Student: Which surface does the binder cover? The target is thioredoxin from a Bacteroidales bacterium, and the design is a 78-residue minibinder.

Target: MGGILRKKSIFSLIVIFSVLVSNARELGKKNKYIHPTIESDSVFQNAILLQRYVVVDFWAVWCKPCQLFLPEYEEIAKKFYKKVGFYKLDIDKCQATAQEYDVKMIPVIIIFKNGKEAKRYVGLTAKERIMFDLEEIMKMK

Starting binder: MDEELKRQFQAAAERIVAKMPVDPDMTDEDRSEAASNNFERLYKGKFESEEEYEENKRFVIEAMKRLHREKLRRLAAA

Co-folded model of the target and the binder:
Amino acid sequence: MGGILRKKSIFSLIVIFSVLVSNARELGKKNKYIHPTIESDSVFQNAILLQRYVVVDFWAVWCKPCQLFLPEYEEIAKKFYKKVGFYKLDIDKCQATAQEYDVKMIPVIIIFKNGKEAKRYVGLTAKERIMFDLEEIMKMK
Amino acid sequence: MDEELKRQFQAAAERIVAKMPVDPDMTDEDRSEAASNNFERLYKGKFESEEEYEENKRFVIEAMKRLHREKLRRLAAA
Repeated sequence: MGGILRKKSIFSLIVIFSVLVSNARELGKKNKYIHPTIESDSVFQNAILLQRYVVVDFWAVWCKPCQLFLPEYEEIAKKFYKKVGFYKLDIDKCQATAQEYDVKMIPVIIIFKNGKEAKRYVGLTAKERIMFDLEEIMKMK
Repeated sequence: MDEELKRQFQAAAERIVAKMPVDPDMTDEDRSEAASNNFERLYKGKFESEEEYEENKRFVIEAMKRLHREKLRRLAAA
């Protein structure tokens, strides 16, 4: 993980950095407030690089509390979607990202501002707390 | 700075900005911060020297800022 990379390894990281996001616009067509589930580490990296505010719900198909939270996550997204990118991330398919952010137990919600973690919630958290924190983060310069 | 690495970073930045929607509300400061945070996350400790790290980071930040602004300007003109 750490250590000095050779030029070829740096080139590999550059390719990963630039990998084109697959067209997922038809996935989850019935939810216009939340983007399709992130299933690759490069899609995650591009999302937080190109949007000022991003919220990611780290989940897995086997996670019952994650499924129970989805309606509340949708309510949060409905309120903020014009200014904030809302995503879900499948930790079984994005293991490097889950490891990087030390996501051990799910659900985990992370708010990113300009690509940097601003706030995280481990376990079920009331939507009102997340909404309040989003408004406070968006007011800060 | 390694010229081949510079060309690869430039090409990667071009592909990202061309293919992804860009947030029109981001300022140059936001773009610099996002690019800096992303570069640090991916490449901190990956270069042989702090000088090399900083040179490459500055290059990528300026490339991302320039490409992002150029795309927004083209969209506004269309």

Tutor: It lies across a hydrophobic stretch of the target from I10 to V21, the helix bearing L49 and L50, and a polar patch including R52, E100 and N114. All structures and binding effects here come from computation, and none from measurement. Each round changes the template, meaning the best binder so far.

Student: What do L to T at position 5 and I to S at position 16 do?

Tutor: In the binder's first helix, L5 rests on target I10 and F11, and I16 on target F17, L49 and L50. Predicted binding is reduced. T5 only grazes F11, while S16 hydrogen-bonds to target N46, probably a poor exchange for the hydrophobic packing.

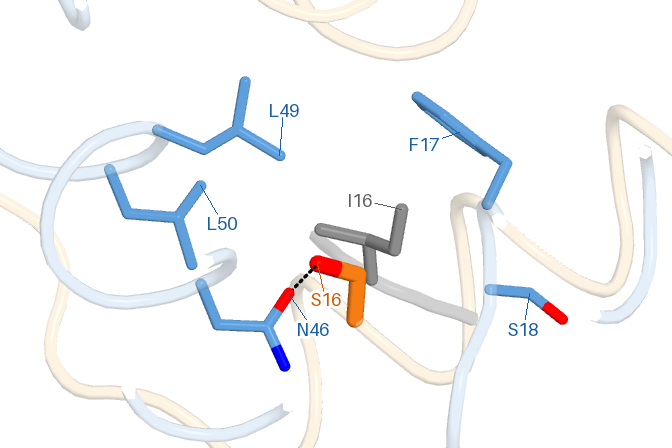
I to S at position 16 near target F17, N46, L49 and L50, with the old side chain gray, the new orange and target residues blue. The close-ups each come from a single predicted structure, whose polar contacts are dashed; the discussion ignores those that don't recur across predictions.

Student: And D to S at position 30?

Tutor: D30, in the second helix, forms a salt bridge with target R52 and a hydrogen bond with target N114. The predicted effect is strongly negative. No reliable binding arrangement emerges, perhaps because short, neutral serine cannot serve both partners.

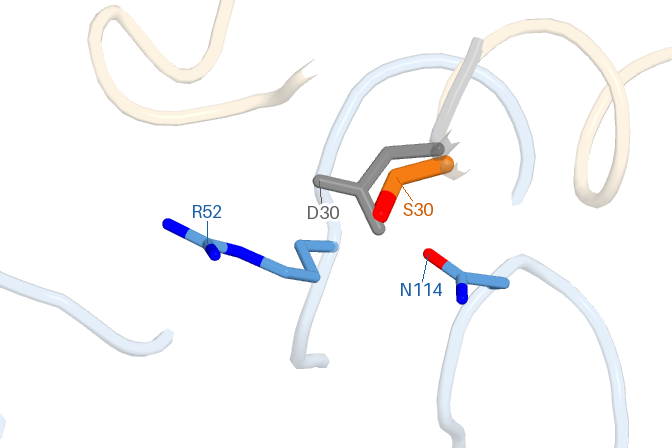
D to S at position 30, beside target R52 and N114.

Student: What about A to Y at position 12?

Tutor: A12, in the first helix, just brushes target I14, F17 and S18. The variant comes out behind in the prediction. The binder shifts, leaving Y12 skimming target Q45 and N46 and losing packing on target I10, L13 and I14. The ring may be too bulky for the original fit.

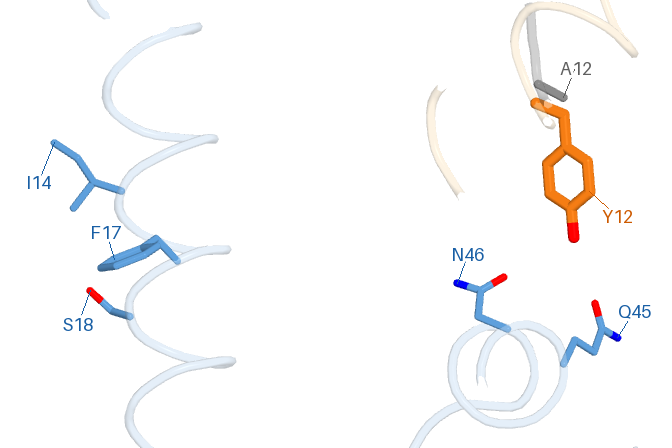
A to Y at position 12, with target I14, F17, Q45 and N46.

Student: How does R to Q at position 41 fare?

Tutor: R41 extends from the second helix to form a salt bridge with target E100. Predicted affinity is much lower. The binder cannot be placed with confidence, suggesting that arginine's charge or reach matters here.

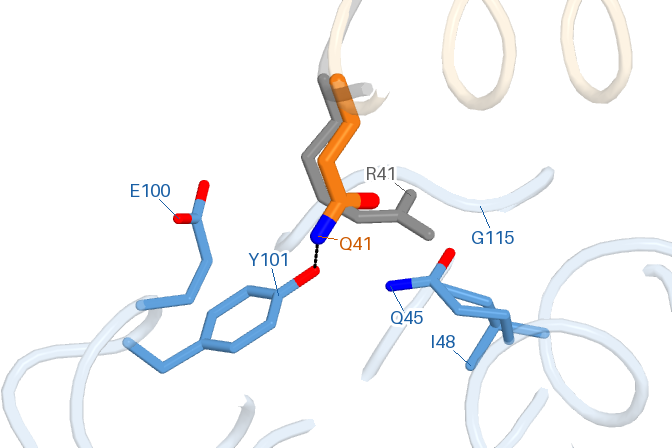
R to Q at position 41, near target E100 and Y101.

Student: Next come F to V at position 9, I to F at position 16 and N to Q at position 38.

Tutor: F9 contacts target I14, I16 sits on target F17, L49 and L50, and N38 meets L49. Together, their replacements have a negative predicted effect. V9 finds F17, F16 reaches target L20, V21, N46 and L50, and Q38 bonds to the backbone of target Q45. The accompanying shift pulls binder Q8 and Y43 off their partners, which may outweigh those gains.

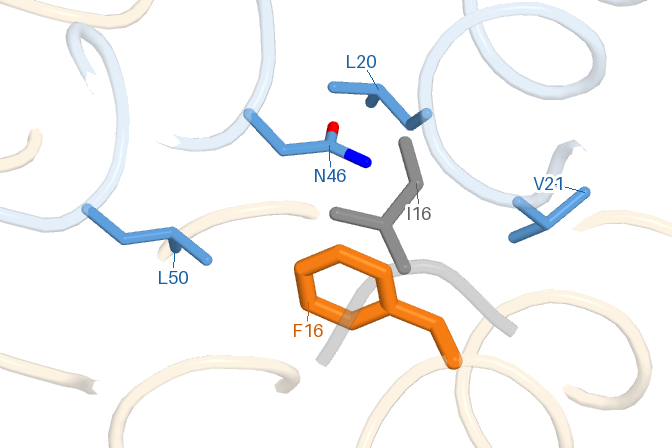
I to F at position 16, overlaid in the new pose with target L20, V21, N46 and L50.

Student: What happens with D to A at position 30?

Tutor: The template is still the starting design, with D30 engaging target R52 and N114. Predicted binding is sharply reduced, and no dependable pose appears. Alanine's methyl group offers neither charge nor hydrogen bonding, a likely explanation.

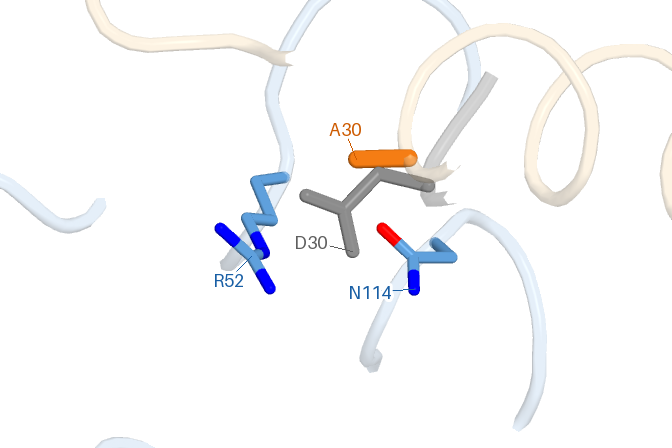
D to A at position 30, beside target R52 and N114.

Student: And L to N at position 42?

Tutor: L42, in the second helix, leans on target F17. This design comes out ahead in the prediction and becomes the template. N42 lightly touches target Q45, and binder R41 gains a hydrogen bond to the backbone of target G115, while the first helix loses some packing. Giving up F17 may let the second helix settle better, though N42's own contacts explain little.

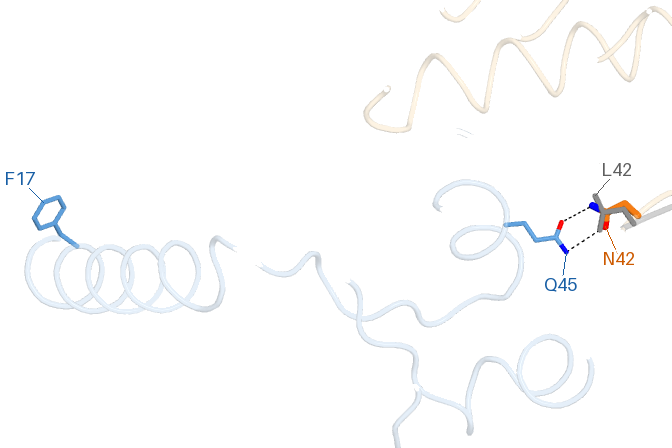
L to N at position 42, with target F17 and Q45.

Student: What of M to S at position 20, R to T at position 41 and N to L at position 42?

Tutor: Loop residue M20 covers target N46, A47 and L50, R41 engages target E100 and G115, and N42 grazes target Q45. The variant falls far behind in the prediction. S20 keeps only L50, L42 packs against Q45, and T41 hardly reaches E100. Losing arginine is a plausible cause, but this round does not isolate it.

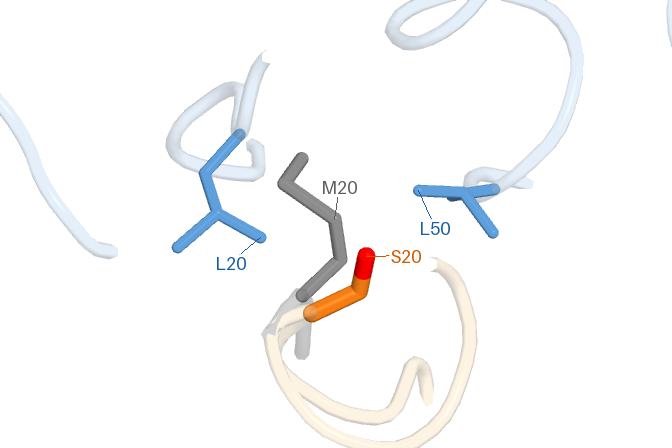
M to S at position 20, overlaid in the new pose with target L20 and L50.

Student: How about D to N at position 23, D to E at position 25 and A to R at position 34?

Tutor: In the binder's loop, D23 bonds to the target backbone at L50 and R52, and D25 holds target R52 and K83. A34 nestles against target L49 and N114. Predicted affinity is far lower, with no trustworthy pose. Arginine may crowd alanine's space, or the loop changes may disturb its polar contacts.

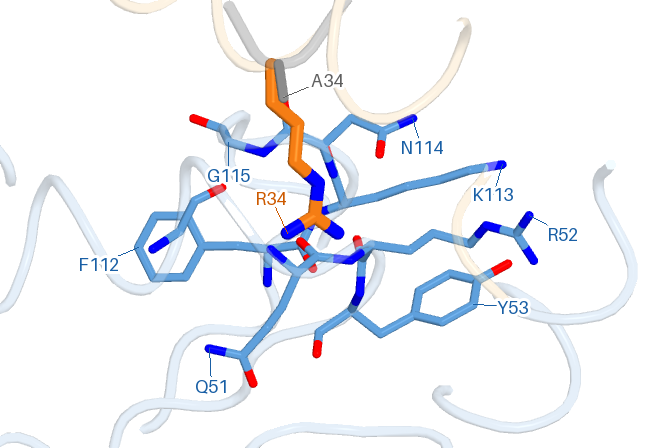
A to R at position 34, laid onto the template's pose near target Q51, R52 and N114.

Student: Then E to Q at position 33 with R to D at position 41?

Tutor: E33 hydrogen-bonds to target N114, and R41 contacts target E100 and G115. The pair has a large negative predicted effect. The binder shifts and Q33 keeps the N114 bond, but D41 sits close to E100, where the two negative charges probably repel.

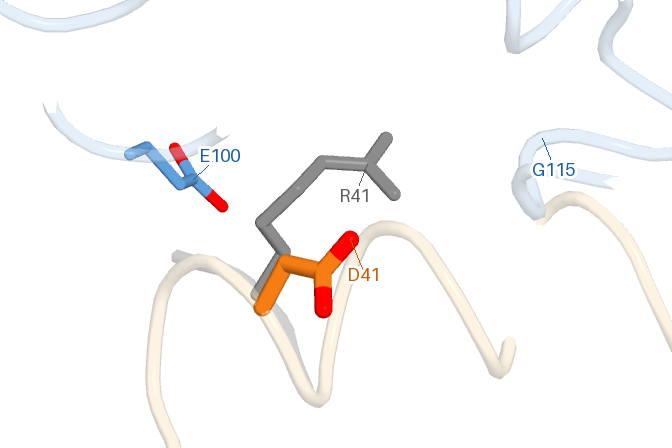
R to D at position 41, overlaid in the new pose with target E100 and G115.

Student: What follows from M to D at position 26, E to F at position 33 and R to H at position 41?

Tutor: Loop residue M26 lies along target L50, Q51 and R52, E33 holds target N114, and R41 meets target E100 and G115. Predicted binding is greatly reduced. No convincing complex forms, possibly because nonpolar packing and polar contacts are disrupted together.

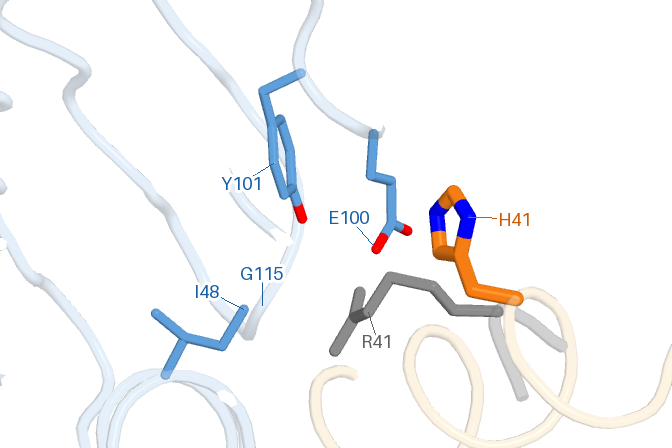
R to H at position 41, laid onto the template's pose near target E100 and G115.

Student: And M to G at position 20, N to R at position 38 and M to F at position 64?

Tutor: M20 touches target N46, A47 and L50, while N38 and third-helix M64 both meet target L49. Predicted affinity is higher, so all three carry forward. R38 adds hydrogen bonds to N46 and the backbone of target Q45, and both it and F64 retain L49. G20 scarcely touches L50, but the binder shifts, bringing its P21 onto target L50 and Q51 as its D23 loses a backbone bond. Arginine's reach and glycine's flexibility may both help, though their contributions cannot be separated.

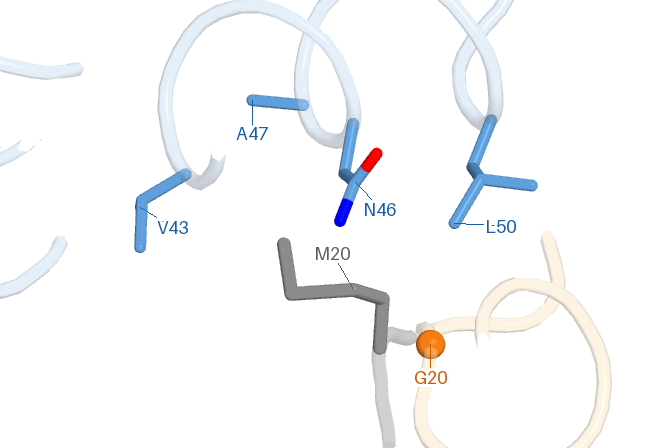
M to G at position 20, with target N46, A47 and L50.

Student: What do M to L at position 26 and E to K at position 33 give?

Tutor: M26 spans target L50, Q51 and R52, and E33 bonds to target N114. This design comes out far behind in the prediction. L26 loses L50, and K33 touches N114 without the hydrogen bond. Leucine's shorter reach or the charge reversal could be responsible.

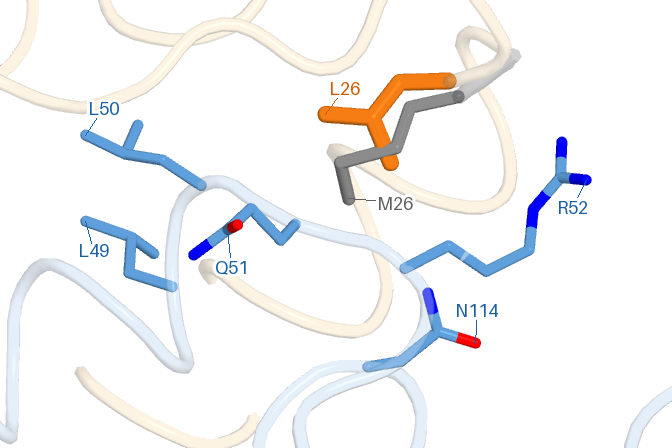
M to L at position 26, beside target L50, Q51 and R52.

Student: Next are E to H at position 33 and A to L at position 34.

Tutor: E33 bonds to target N114, and A34 fits against target L49 and N114. The predicted effect is heavily negative. H33 lacks the hydrogen bond, and although L34 adds target Q51, the binder moves and its I16 leaves target N46 and L50. The extra bulk may pry the surfaces apart.

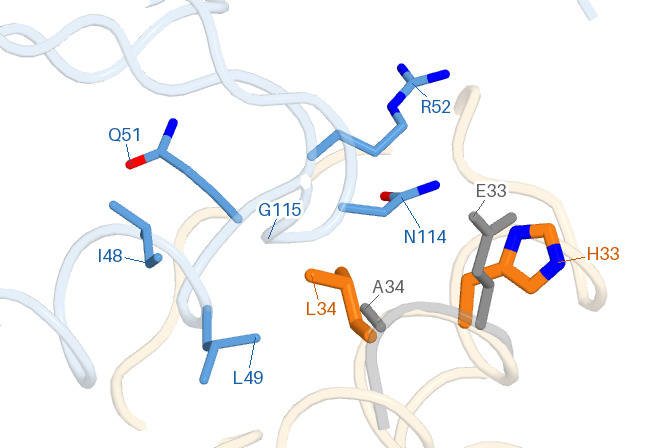
E to H at position 33 and A to L at position 34, overlaid in the new pose with target L49, Q51 and N114.

Student: What about P to I at position 21 and H to Y at position 68?

Tutor: P21 rests on target L50 and Q51, while H68, in the third helix, only brushes L50. Predicted binding is improved, and both changes join the template. I21 makes only glancing contacts, but Y68 packs against L50 and hydrogen-bonds to its backbone. Binder I16 gains target L49, and binder F64 gains L50. Fuller coverage of these leucines probably explains the pair's advantage.

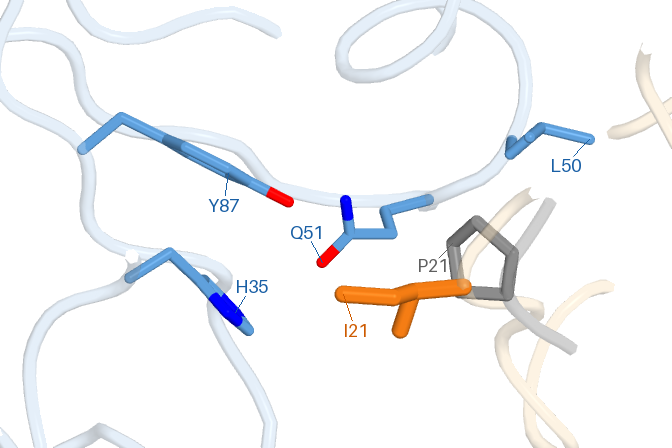
P to I at position 21, with target H35, L50, Q51 and Y87.

Student: And D to Y at position 30?

Tutor: D30 still pairs with target R52 and bonds to target N114. Predicted affinity is much lower. Y30 touches both and hydrogen-bonds to R52, but the salt bridge and N114 bond disappear, as do hydrogen bonds from binder D25 and R38. Alongside serine and alanine, this points to a need for the carboxylate.

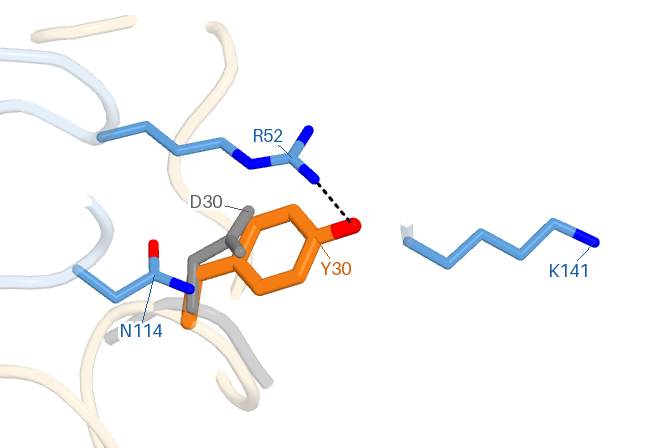
D to Y at position 30, near target R52, N114 and K141.

Student: How do D to R at position 23 and E to D at position 33 fare?

Tutor: D23 contacts target Q51 and the backbone of target R52, and E33 reaches target N114. The prediction puts this variant far behind, without a credible pose. Arginine may not fit aspartate's place in the loop, and the shorter D33 may miss N114.

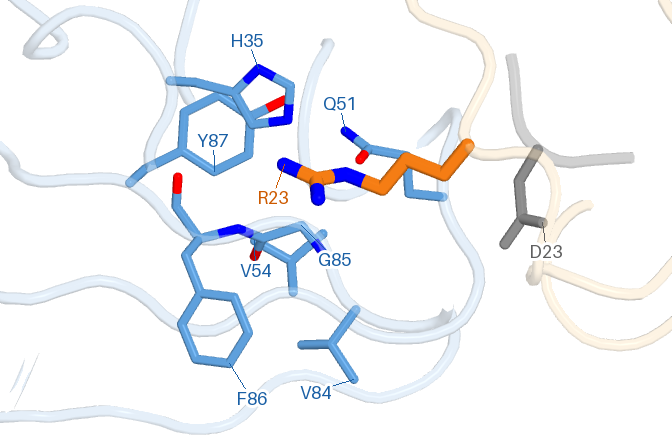
D to R at position 23, laid onto the template's pose near target H35, Q51 and Y87.

Student: What of I to F at position 21 with E to Q at position 33?

Tutor: I21 skims target H35, L50, Q51 and Y87, while E33 bonds to target N114. Predicted binding is steeply reduced. Yet F21 packs against Q51 and Q33 keeps the bond, so the contacts do not explain the drop.

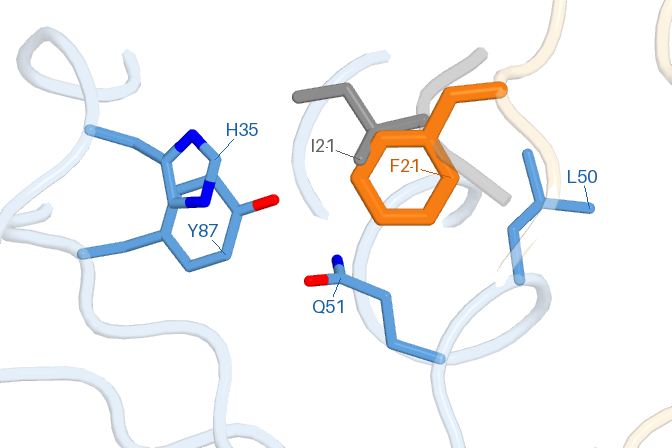
I to F at position 21, with target H35, L50, Q51 and Y87.

Student: And I to D at position 21, M to L at position 26 and F to L at position 64?

Tutor: I21 lightly meets that same patch, M26 lines target L50 through R52, and F64 covers target L49 and L50. The predicted effect is strongly negative, and the binder's placement is uncertain. Adding a charge while trimming nonpolar side chains may spoil the packing around L50.

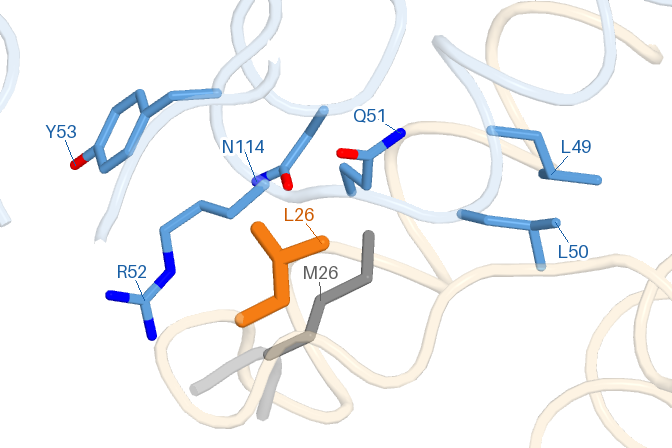
M to L at position 26, laid onto the template's pose near target L50, Q51 and R52.

Student: Which design is best overall?

Tutor: The template carrying G20, I21, R38, N42, F64 and Y68. Its interface is confidently modelled, and its predicted affinity is far higher than the starting design's.

Final binder: MDEELKRQFQAAAERIVAKGIVDPDMTDEDRSEAASNRFERNYKGKFESEEEYEENKRFVIEAFKRLYREKLRRLAAA

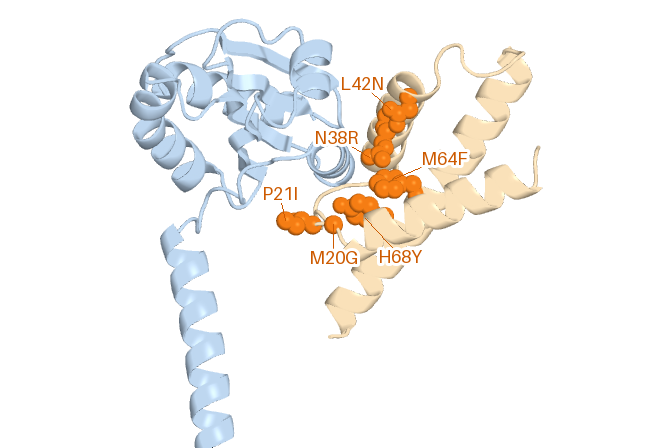
The final complex, with the target pale blue, the binder pale orange and side chains that differ from the start as orange spheres.

Student: So what does this target want from a binder?

Tutor: The predictions favor charged anchors around a covered hydrophobic patch. Single changes give the clearest support to aspartate at binder position 30, facing target R52 and N114, and arginine at 41, facing target E100. They also favor asparagine over leucine at 42.

Evidence from combined changes is less specific. It favors nonpolar or aromatic binder residues I16, M26, F64 and Y68 around target L49 and L50, and a long hydrogen-bond donor at 38 for target Q45 and N46. It also supports keeping binder D23 and D25 along target R52, with glutamate at 33 and a small residue at 34 beside target N114.

The predictions argue against neutralizing either anchor, placing an acid beside target E100, adding bulk at binder positions 12 or 34, or exchanging the packing of I16 and M26 for short polar side chains.